# A helical minibinder on the strands of GTP-binding protein 2

A lysine stood out on the strands of GTP-binding protein 2, from Bilateria. Its charged tip and long hydrocarbon stem offered two kinds of contact, and a 67-residue minibinder met it with both acidic and nonpolar side chains. All structures and binding effects described here were computed, not measured.

The target sequence, possibly a single domain of the protein: MLRKGMVLVSPEMCPTVCWVFEAEIVLLFHATLCRRGVQVTVHVGNVRQTAVLEHIHGKDGLRTGEKAVVRFRFIKHPEYLKPGTKLLFREGMTKGIGHVCNLHGITTKKGNP

The starting binder: GKGKELFELYKKMYGEEDKNMIRMMEEELEPDEEQFRFSYYLFKMMAESGDEKAKKLFKLAEEIKNQ

Predicted structure:
Amino acid sequence: MLRKGMVLVSPEMCPTVCWVFEAEIVLLFHATLCRRGVQVTVHVGNVRQTAVLEHIHGKDGLRTGEKAVVRFRFIKHPEYLKPGTKLLFREGMTKGIGHVCNLHGITTKKGNP
Amino acid sequence: GKGKELFELYKKMYGEEDKNMIRMMEEELEPDEEQFRFSYYLFKMMAESGDEKAKKLFKLAEEIKNQ
């Protein structure tokens, strides 16, 4: 029986559950400058969970209309994500869209399960 | 308005493929302004990834934005 958000894995796969991921985002709405440390609800596929914006590549903050690659960290539990998946993030007046780029996963072995 | 029209077109063209995103946009975004801006950037993102249908829709969205 497959559970929601779970993937069957074989010995040849390196199963990845991630606390941390990178996404390319556009900040579409925000009342103030969006800086590291803000928390937003991330919606991606069936995943809906709060993440901390840990890092903004190349910038100290994002203003409305700006695009950047950022690093998010989930706060409650790790999630299975797929690169390329569209995402929406929001918290109060902070809203944006993007897609998953890279996963900083937890694996059972470096390169081999 | 124009935002609702663009979002309705997104739903027509991608309703089965993007149902989770569409549901979130319906629930979380204000009509018109927010729905327009999100639809505009969705079309841009999909067009940049090579979706030919989205390229045409993005050009329409750009024309509407510039009115």

That lysine was target K86. Beside it lay a nonpolar patch of target L28, L88 and I97, bordered by H43, R90 and K95. The binder covered this surface with its first two helices. At each step, a script applied one or more swaps to the current lead, the best design so far.

## Around the lysine

Step 1 was D18Q+M45L. Binder D18, in helix 1, had formed a salt bridge with target K86, while M45, in helix 2, had rested against target G98 and H99. On this prediction, the pair would make binding much weaker, and it was dropped. No reliable bound arrangement emerged. Losing the charge pair was a plausible cause, but the branched leucine could also have fitted poorly.

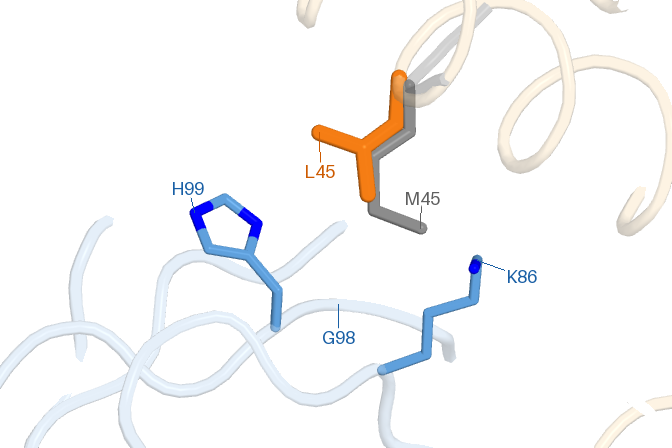
M45L overlaid on the earlier pose near target K86, G98 and H99, with the old side chain gray, the new one orange and target residues blue. Only one of the repeated predictions is pictured each time, with dashes for its possible hydrogen bonds; the discussion ignores those that don't recur across predictions.

Step 2, D18E, lengthened the binder acid paired with target K86. In the model, the swap neither helped nor hurt binding, so the starting design stayed. Glutamate lay less closely against the lysine but preserved the salt bridge, suggesting that either acid could serve.

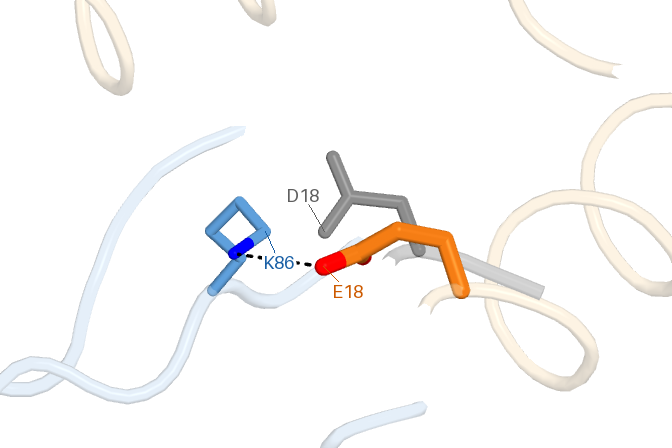
D18E beside target K86.

## Along the second helix

Step 3, M45F, replaced the binder methionine lying on target G98 and H99. With it installed, the design was predicted to be an equivalent binder and was not adopted. The ring additionally reached target E24, V26, K67 and I97, while binder Y41 lost contact with V26. A broader footprint apparently brought no net benefit.

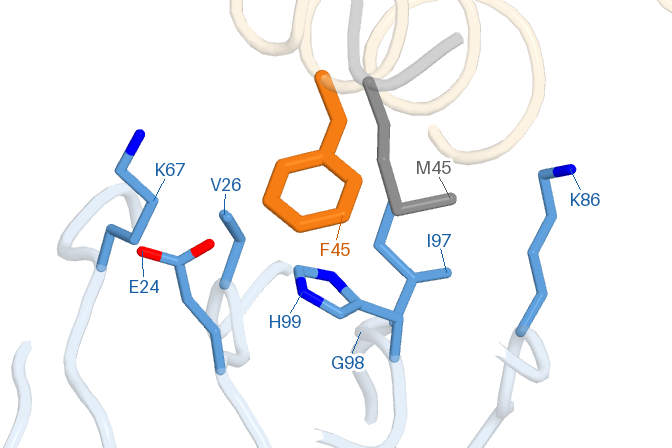
M45F among target E24, V26, K67, K86, I97, G98 and H99.

Step 4, E34P, removed a binder glutamate that touched target F29 and formed a salt bridge with K95. On this prediction, binding would be about the same, and the current lead stood. Proline kept the F29 contact, and binder L29 now met target K95, perhaps offsetting the lost bridge.

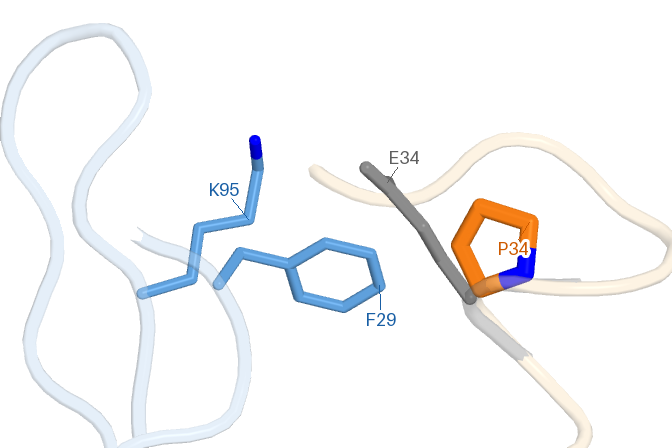
E34P near target F29 and K95.

Step 5, Q35Y+S49Q, changed binder residues that had no lasting contact with the target. The pair improved computed binding and was carried forward. Y35 still made no regular contact, Q49 only grazed target H99, and binder E28 gained contact with target H43. These small changes did not clearly explain the gain.

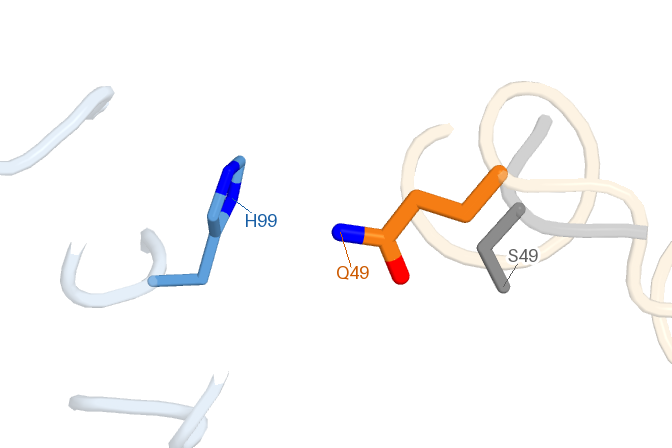
S49Q near target H99.

Step 6 was F38Y+Y41D. Binder F38 had sat among target L28, F29, L88 and I97, and Y41 against target V26 and L28. With both installed, the design was predicted to be a far inferior binder and was discarded. It could not be placed on the target with confidence. Putting a hydroxyl or a carboxylate against nonpolar surface is costly, so either swap might have been responsible.

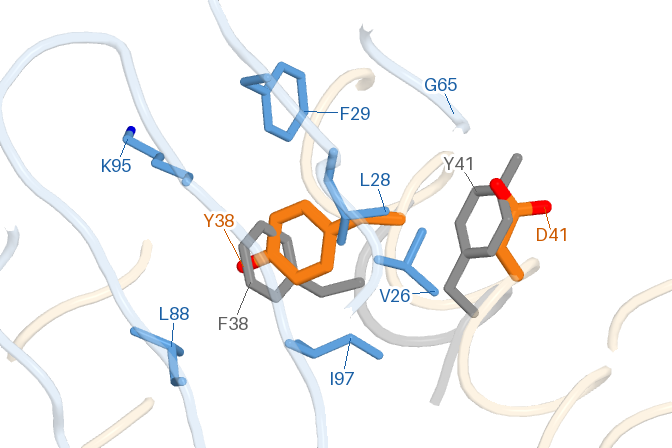
F38Y+Y41D overlaid on the earlier pose, with target V26, L28, F29, G65, L88, K95 and I97.

## The first helix over target H43 and L88

Step 7 was Y10E+M24L. Binder Y10 had brushed target K86, and M24 had leaned on target H43. On this prediction, the swaps would weaken binding greatly, and neither was kept. The resulting complex was too uncertain to read. Leucine may have fitted badly against the strand, or losing the tyrosine may have unsettled the binder's own fold.

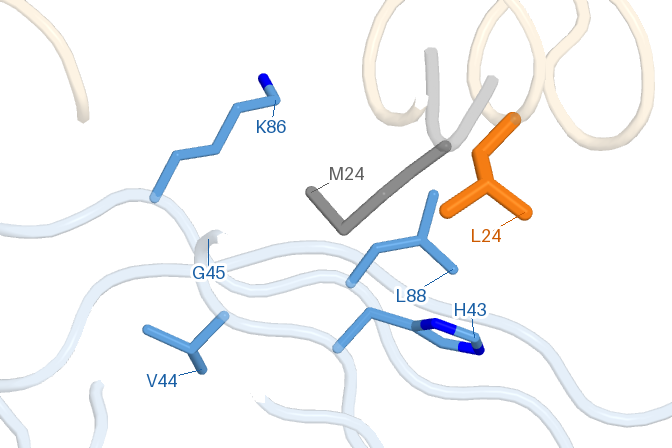
M24L near target H43, V44, G45, K86 and L88.

Step 8 was M25W+E28Y. Binder M25 had just reached target L88, while E28 had touched target H43 and held R90 through a salt bridge and a backbone hydrogen bond. When evaluated, the pair severely hurt predicted binding and was set aside. No dependable binding mode was found. Crowding by the large rings and loss of the charge pair were both possible reasons.

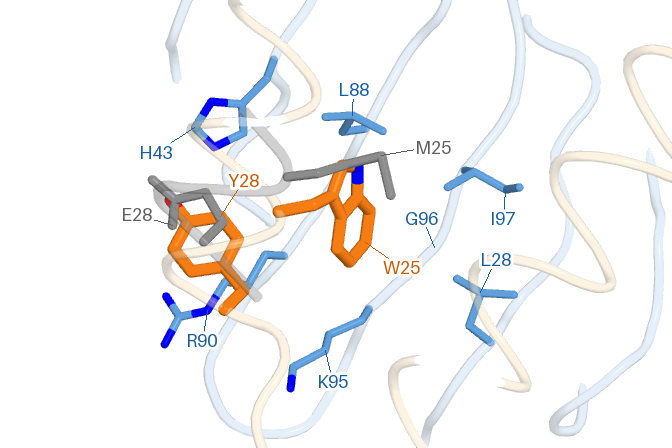
M25W+E28Y with target L28, H43, L88, R90, K95, G96 and I97.

Step 9, D18E+M24A, changed the binder aspartate paired with target K86 and the methionine on target H43. With these installed, the design was predicted to be a far superior binder and became the current lead. E18 kept the salt bridge, and A24 still touched H43. Binder N20 now met target N46, and binder E27 formed a salt bridge with target R48, although the bridge from binder E48 to target K67 was lost. Since D18E alone had changed little, alanine was the likelier source of the gain, perhaps by letting helix 1 settle closer to the strands.

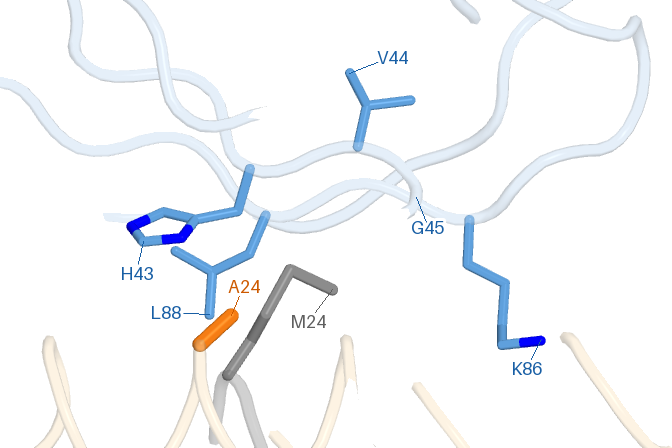
M24A near target H43, V44, G45, K86 and L88.

## The nonpolar patch and its borders

Step 10, L42V, shortened a binder side chain that lay against target K86 and I97. On this prediction, valine would make binding much weaker, so leucine stayed. V42 touched I97 but no longer reached K86. The shorter reach probably mattered, and valine's lower preference for helices may have added to the cost.

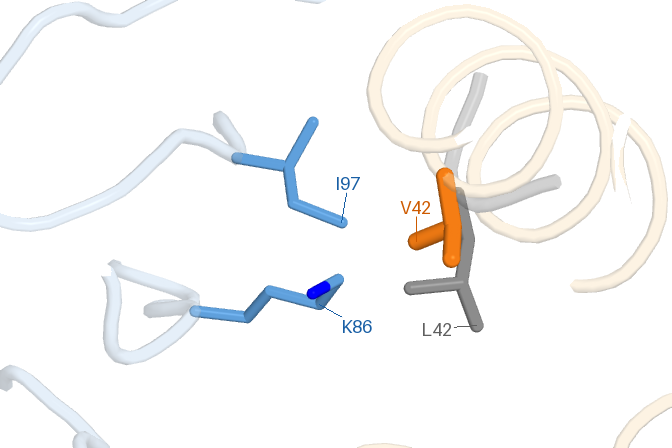
L42V beside target K86 and I97.

Step 11 was E28Q. In the current lead, binder E28 lay on target L88, formed hydrogen bonds with H43 and, through backbone, K95, and made a salt bridge with R90. The swap badly hurt modelled binding and was rejected. Glutamine hydrogen-bonded to H43 and R90 but lacked the salt bridge and the K95 bond. Binder N20 and E27 also lost their packing against target N46 and R48. Because the two side chains are nearly the same shape, the result pointed to a need for the negative charge.

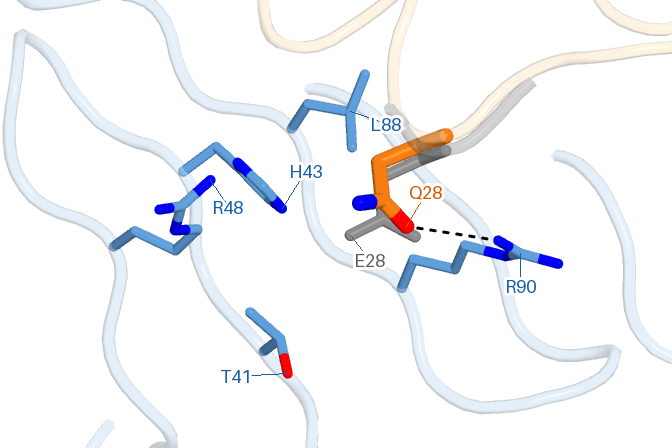
E28Q among target T41, H43, R48, L88 and R90.

Step 12, Q49S, restored the original serine where binder Q49 had skimmed target G84 and H99. With serine back, the design was expected to bind about equally well, and Q49 remained in the current lead. S49 made no lasting contact, while binder A24 gained one with target L88. This suggested that the gain in step 5 owed more to Y35, by a route the contacts did not reveal.

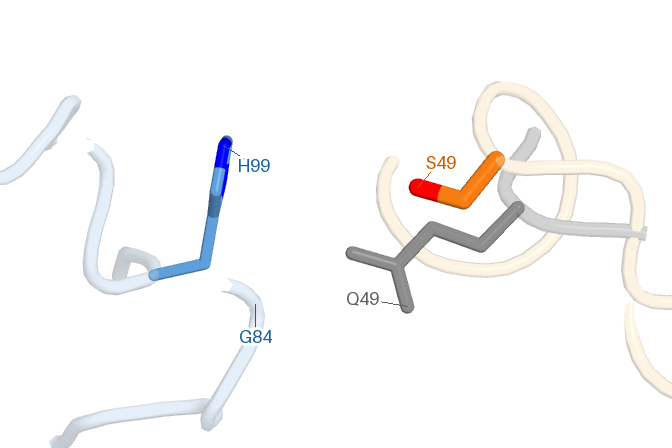
Q49S near target G84 and H99.

## The contact face of the first helix

Step 13, M25A, trimmed a binder methionine that had only glancing contact with target L88. On this prediction, the swap would make binding stronger, and it joined the current lead. A25 itself still hardly reached L88, but binder A24 and L29 now rested on that leucine, and E18 lay closer along target K86. Binder F38 lost contact with target F29, and M45 with target I97. Removing bulk seemed to let the neighbors in and just after helix 1 seat better.

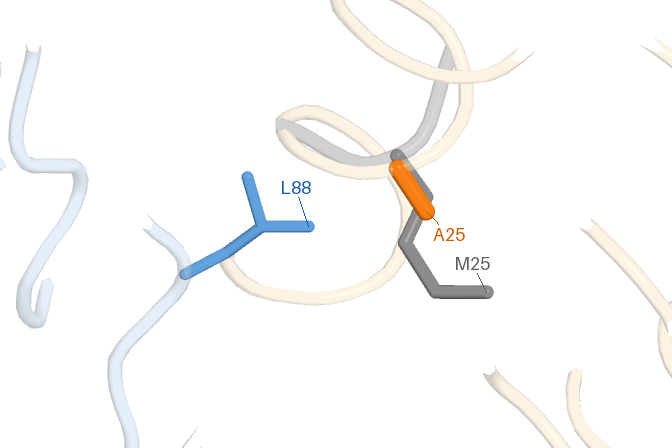
M25A beside target L88.

Step 14 was A24L+E30A. Binder A24 had sat on target H43 and L88, and the loop residue E30 had lightly touched target K95. The pair greatly reduced computed binding and was not retained. L24 kept alanine's partners and A30 had no regular one, but binder N20 left target G45 and N46, and E27 lost its salt bridge to target R48. Leucine may have propped the helix away, although a contribution from E30A could not be excluded.

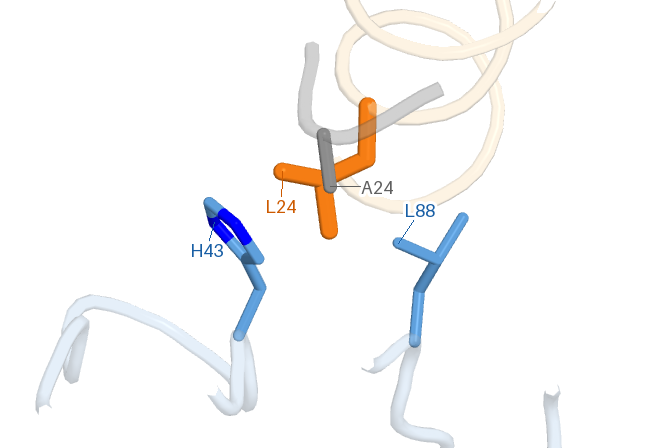
A24L against target H43 and L88.

Step 15, E18D, shortened the binder acid that lay along target K86 and paired with its charge. With aspartate installed, the design was predicted to be a comparable binder, and E18 stayed. D18 made the same contacts. Acid length again appeared unimportant, which strengthened the case for M24A as the useful swap in step 9.

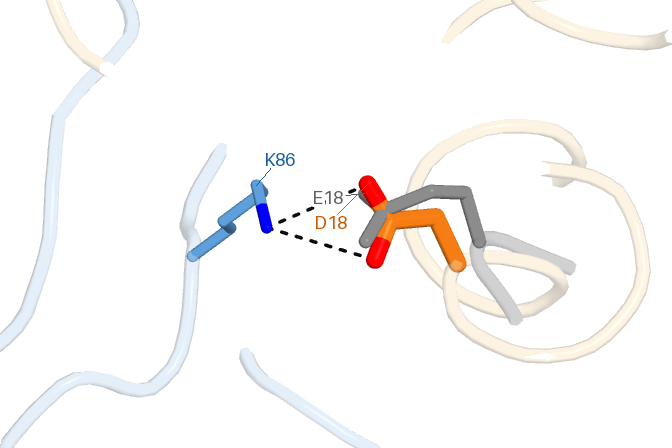
E18D beside target K86.

Step 16, A24F, put a ring in place of the binder alanine on target H43 and L88. On this prediction, binding would be much weaker, so alanine was kept. F24 additionally reached target R90, and binder N20 gained a hydrogen bond to the backbone of target G45. However, N20 no longer nestled against G45 and N46, and the bridge from binder E27 to target R48 broke. The same losses had accompanied leucine, suggesting that bulk here disturbed contacts on both sides along the helix.

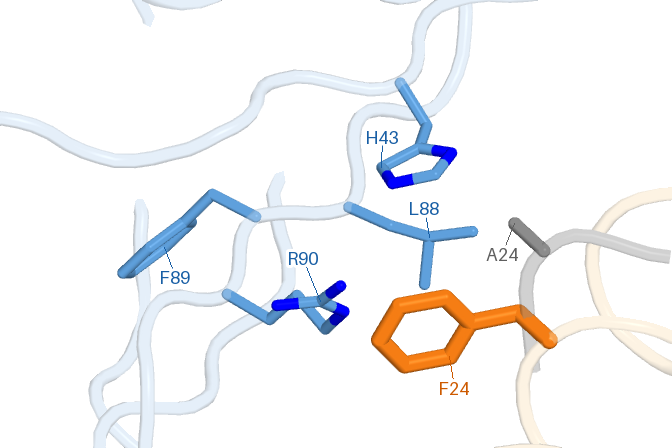
A24F with target H43, L88, F89 and R90.

## The target's G45 loop and neighboring strands

Step 17 was N20D+E62L. Binder N20 had rested on target G45 and N46, while E62, in helix 3, had no persistent target contact. In the calculation, the pair neither helped nor hurt binding and was left out. D20 kept the loop contacts, and L62 stayed out of the interface. The new charge found no salt-bridge partner, which may be why it added nothing.

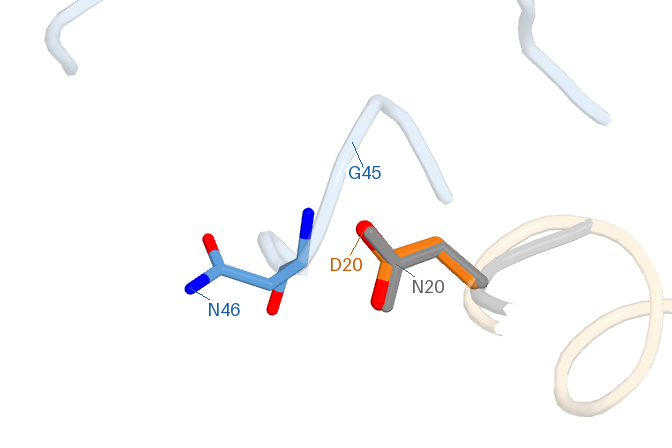
N20D beside target G45 and N46.

Step 18, N20E, placed a longer acid at the same binder position over target G45 and N46. With it installed, the design was modelled as an equivalent binder, and N20 remained. Glutamate touched the same residues, so this edge appeared tolerant of modest changes in length and charge.

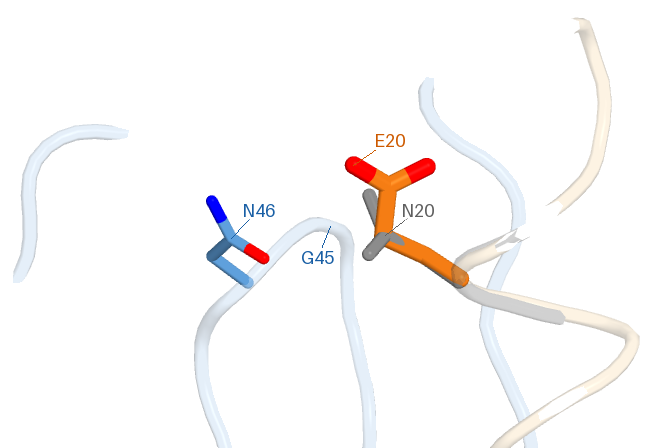
N20E beside target G45 and N46.

Step 19 was E28A+L42R. Binder E28 had engaged target H43, L88, R90 and K95, and L42 had lain against target K86 and I97. On this prediction, the pair would make binding far weaker, and the current lead was unchanged. No trustworthy complex resulted. Alanine removed the acid facing R90, and arginine brought a positive charge toward K86. Either could have sufficed, since milder swaps at each position had already fared poorly.

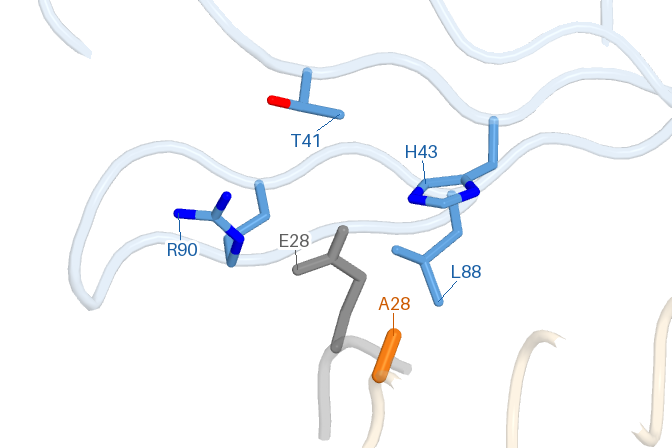
E28A overlaid on the earlier pose, with target T41, H43, L88 and R90.

## The interface as a whole

The best design was the one from step 13, carrying D18E+M24A+M25A+Q35Y+S49Q. It was predicted to bind far better than the start, and its interface was modelled with confidence.

Its sequence: GKGKELFELYKKMYGEEEKNMIRAAEEELEPDEEYFRFSYYLFKMMAEQGDEKAKKLFKLAEEIKNQ

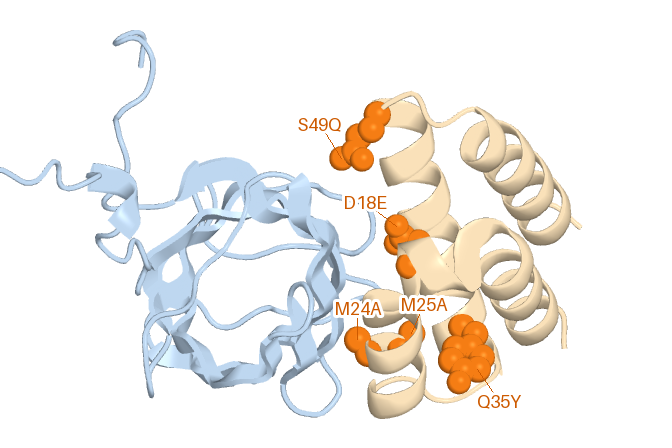
The final complex, with the target pale blue, the binder pale orange and side chains that differ from the start as orange spheres.

The predictions favored a nonpolar center ringed by acids facing the target's basic residues. Binder M21, F38, Y41 and L42 covered the surface formed by target V26, L28, L88, I97 and the stem of K86. Position 42 appeared to need leucine's reach, and making positions 38 and 41 more polar together was disfavored. Among the acids, binder E28, facing target H43 and R90, had the clearest support, since even glutamine could not replace it. Either acid served at binder position 18 opposite target K86, and the bridge from binder E27 to target R48 accompanied the best designs. Binder positions 20, 34, 45 and 49 each accepted an alternative with little predicted change.

The predictions also favored small side chains at binder positions 24 and 25, where alanine seemed to let helix 1 lie close over target H43 and L88. The changes to avoid were adding bulk there, neutralizing E28 and shortening L42. A larger residue that touched more of the target was a poor trade when its neighbors lost their hold.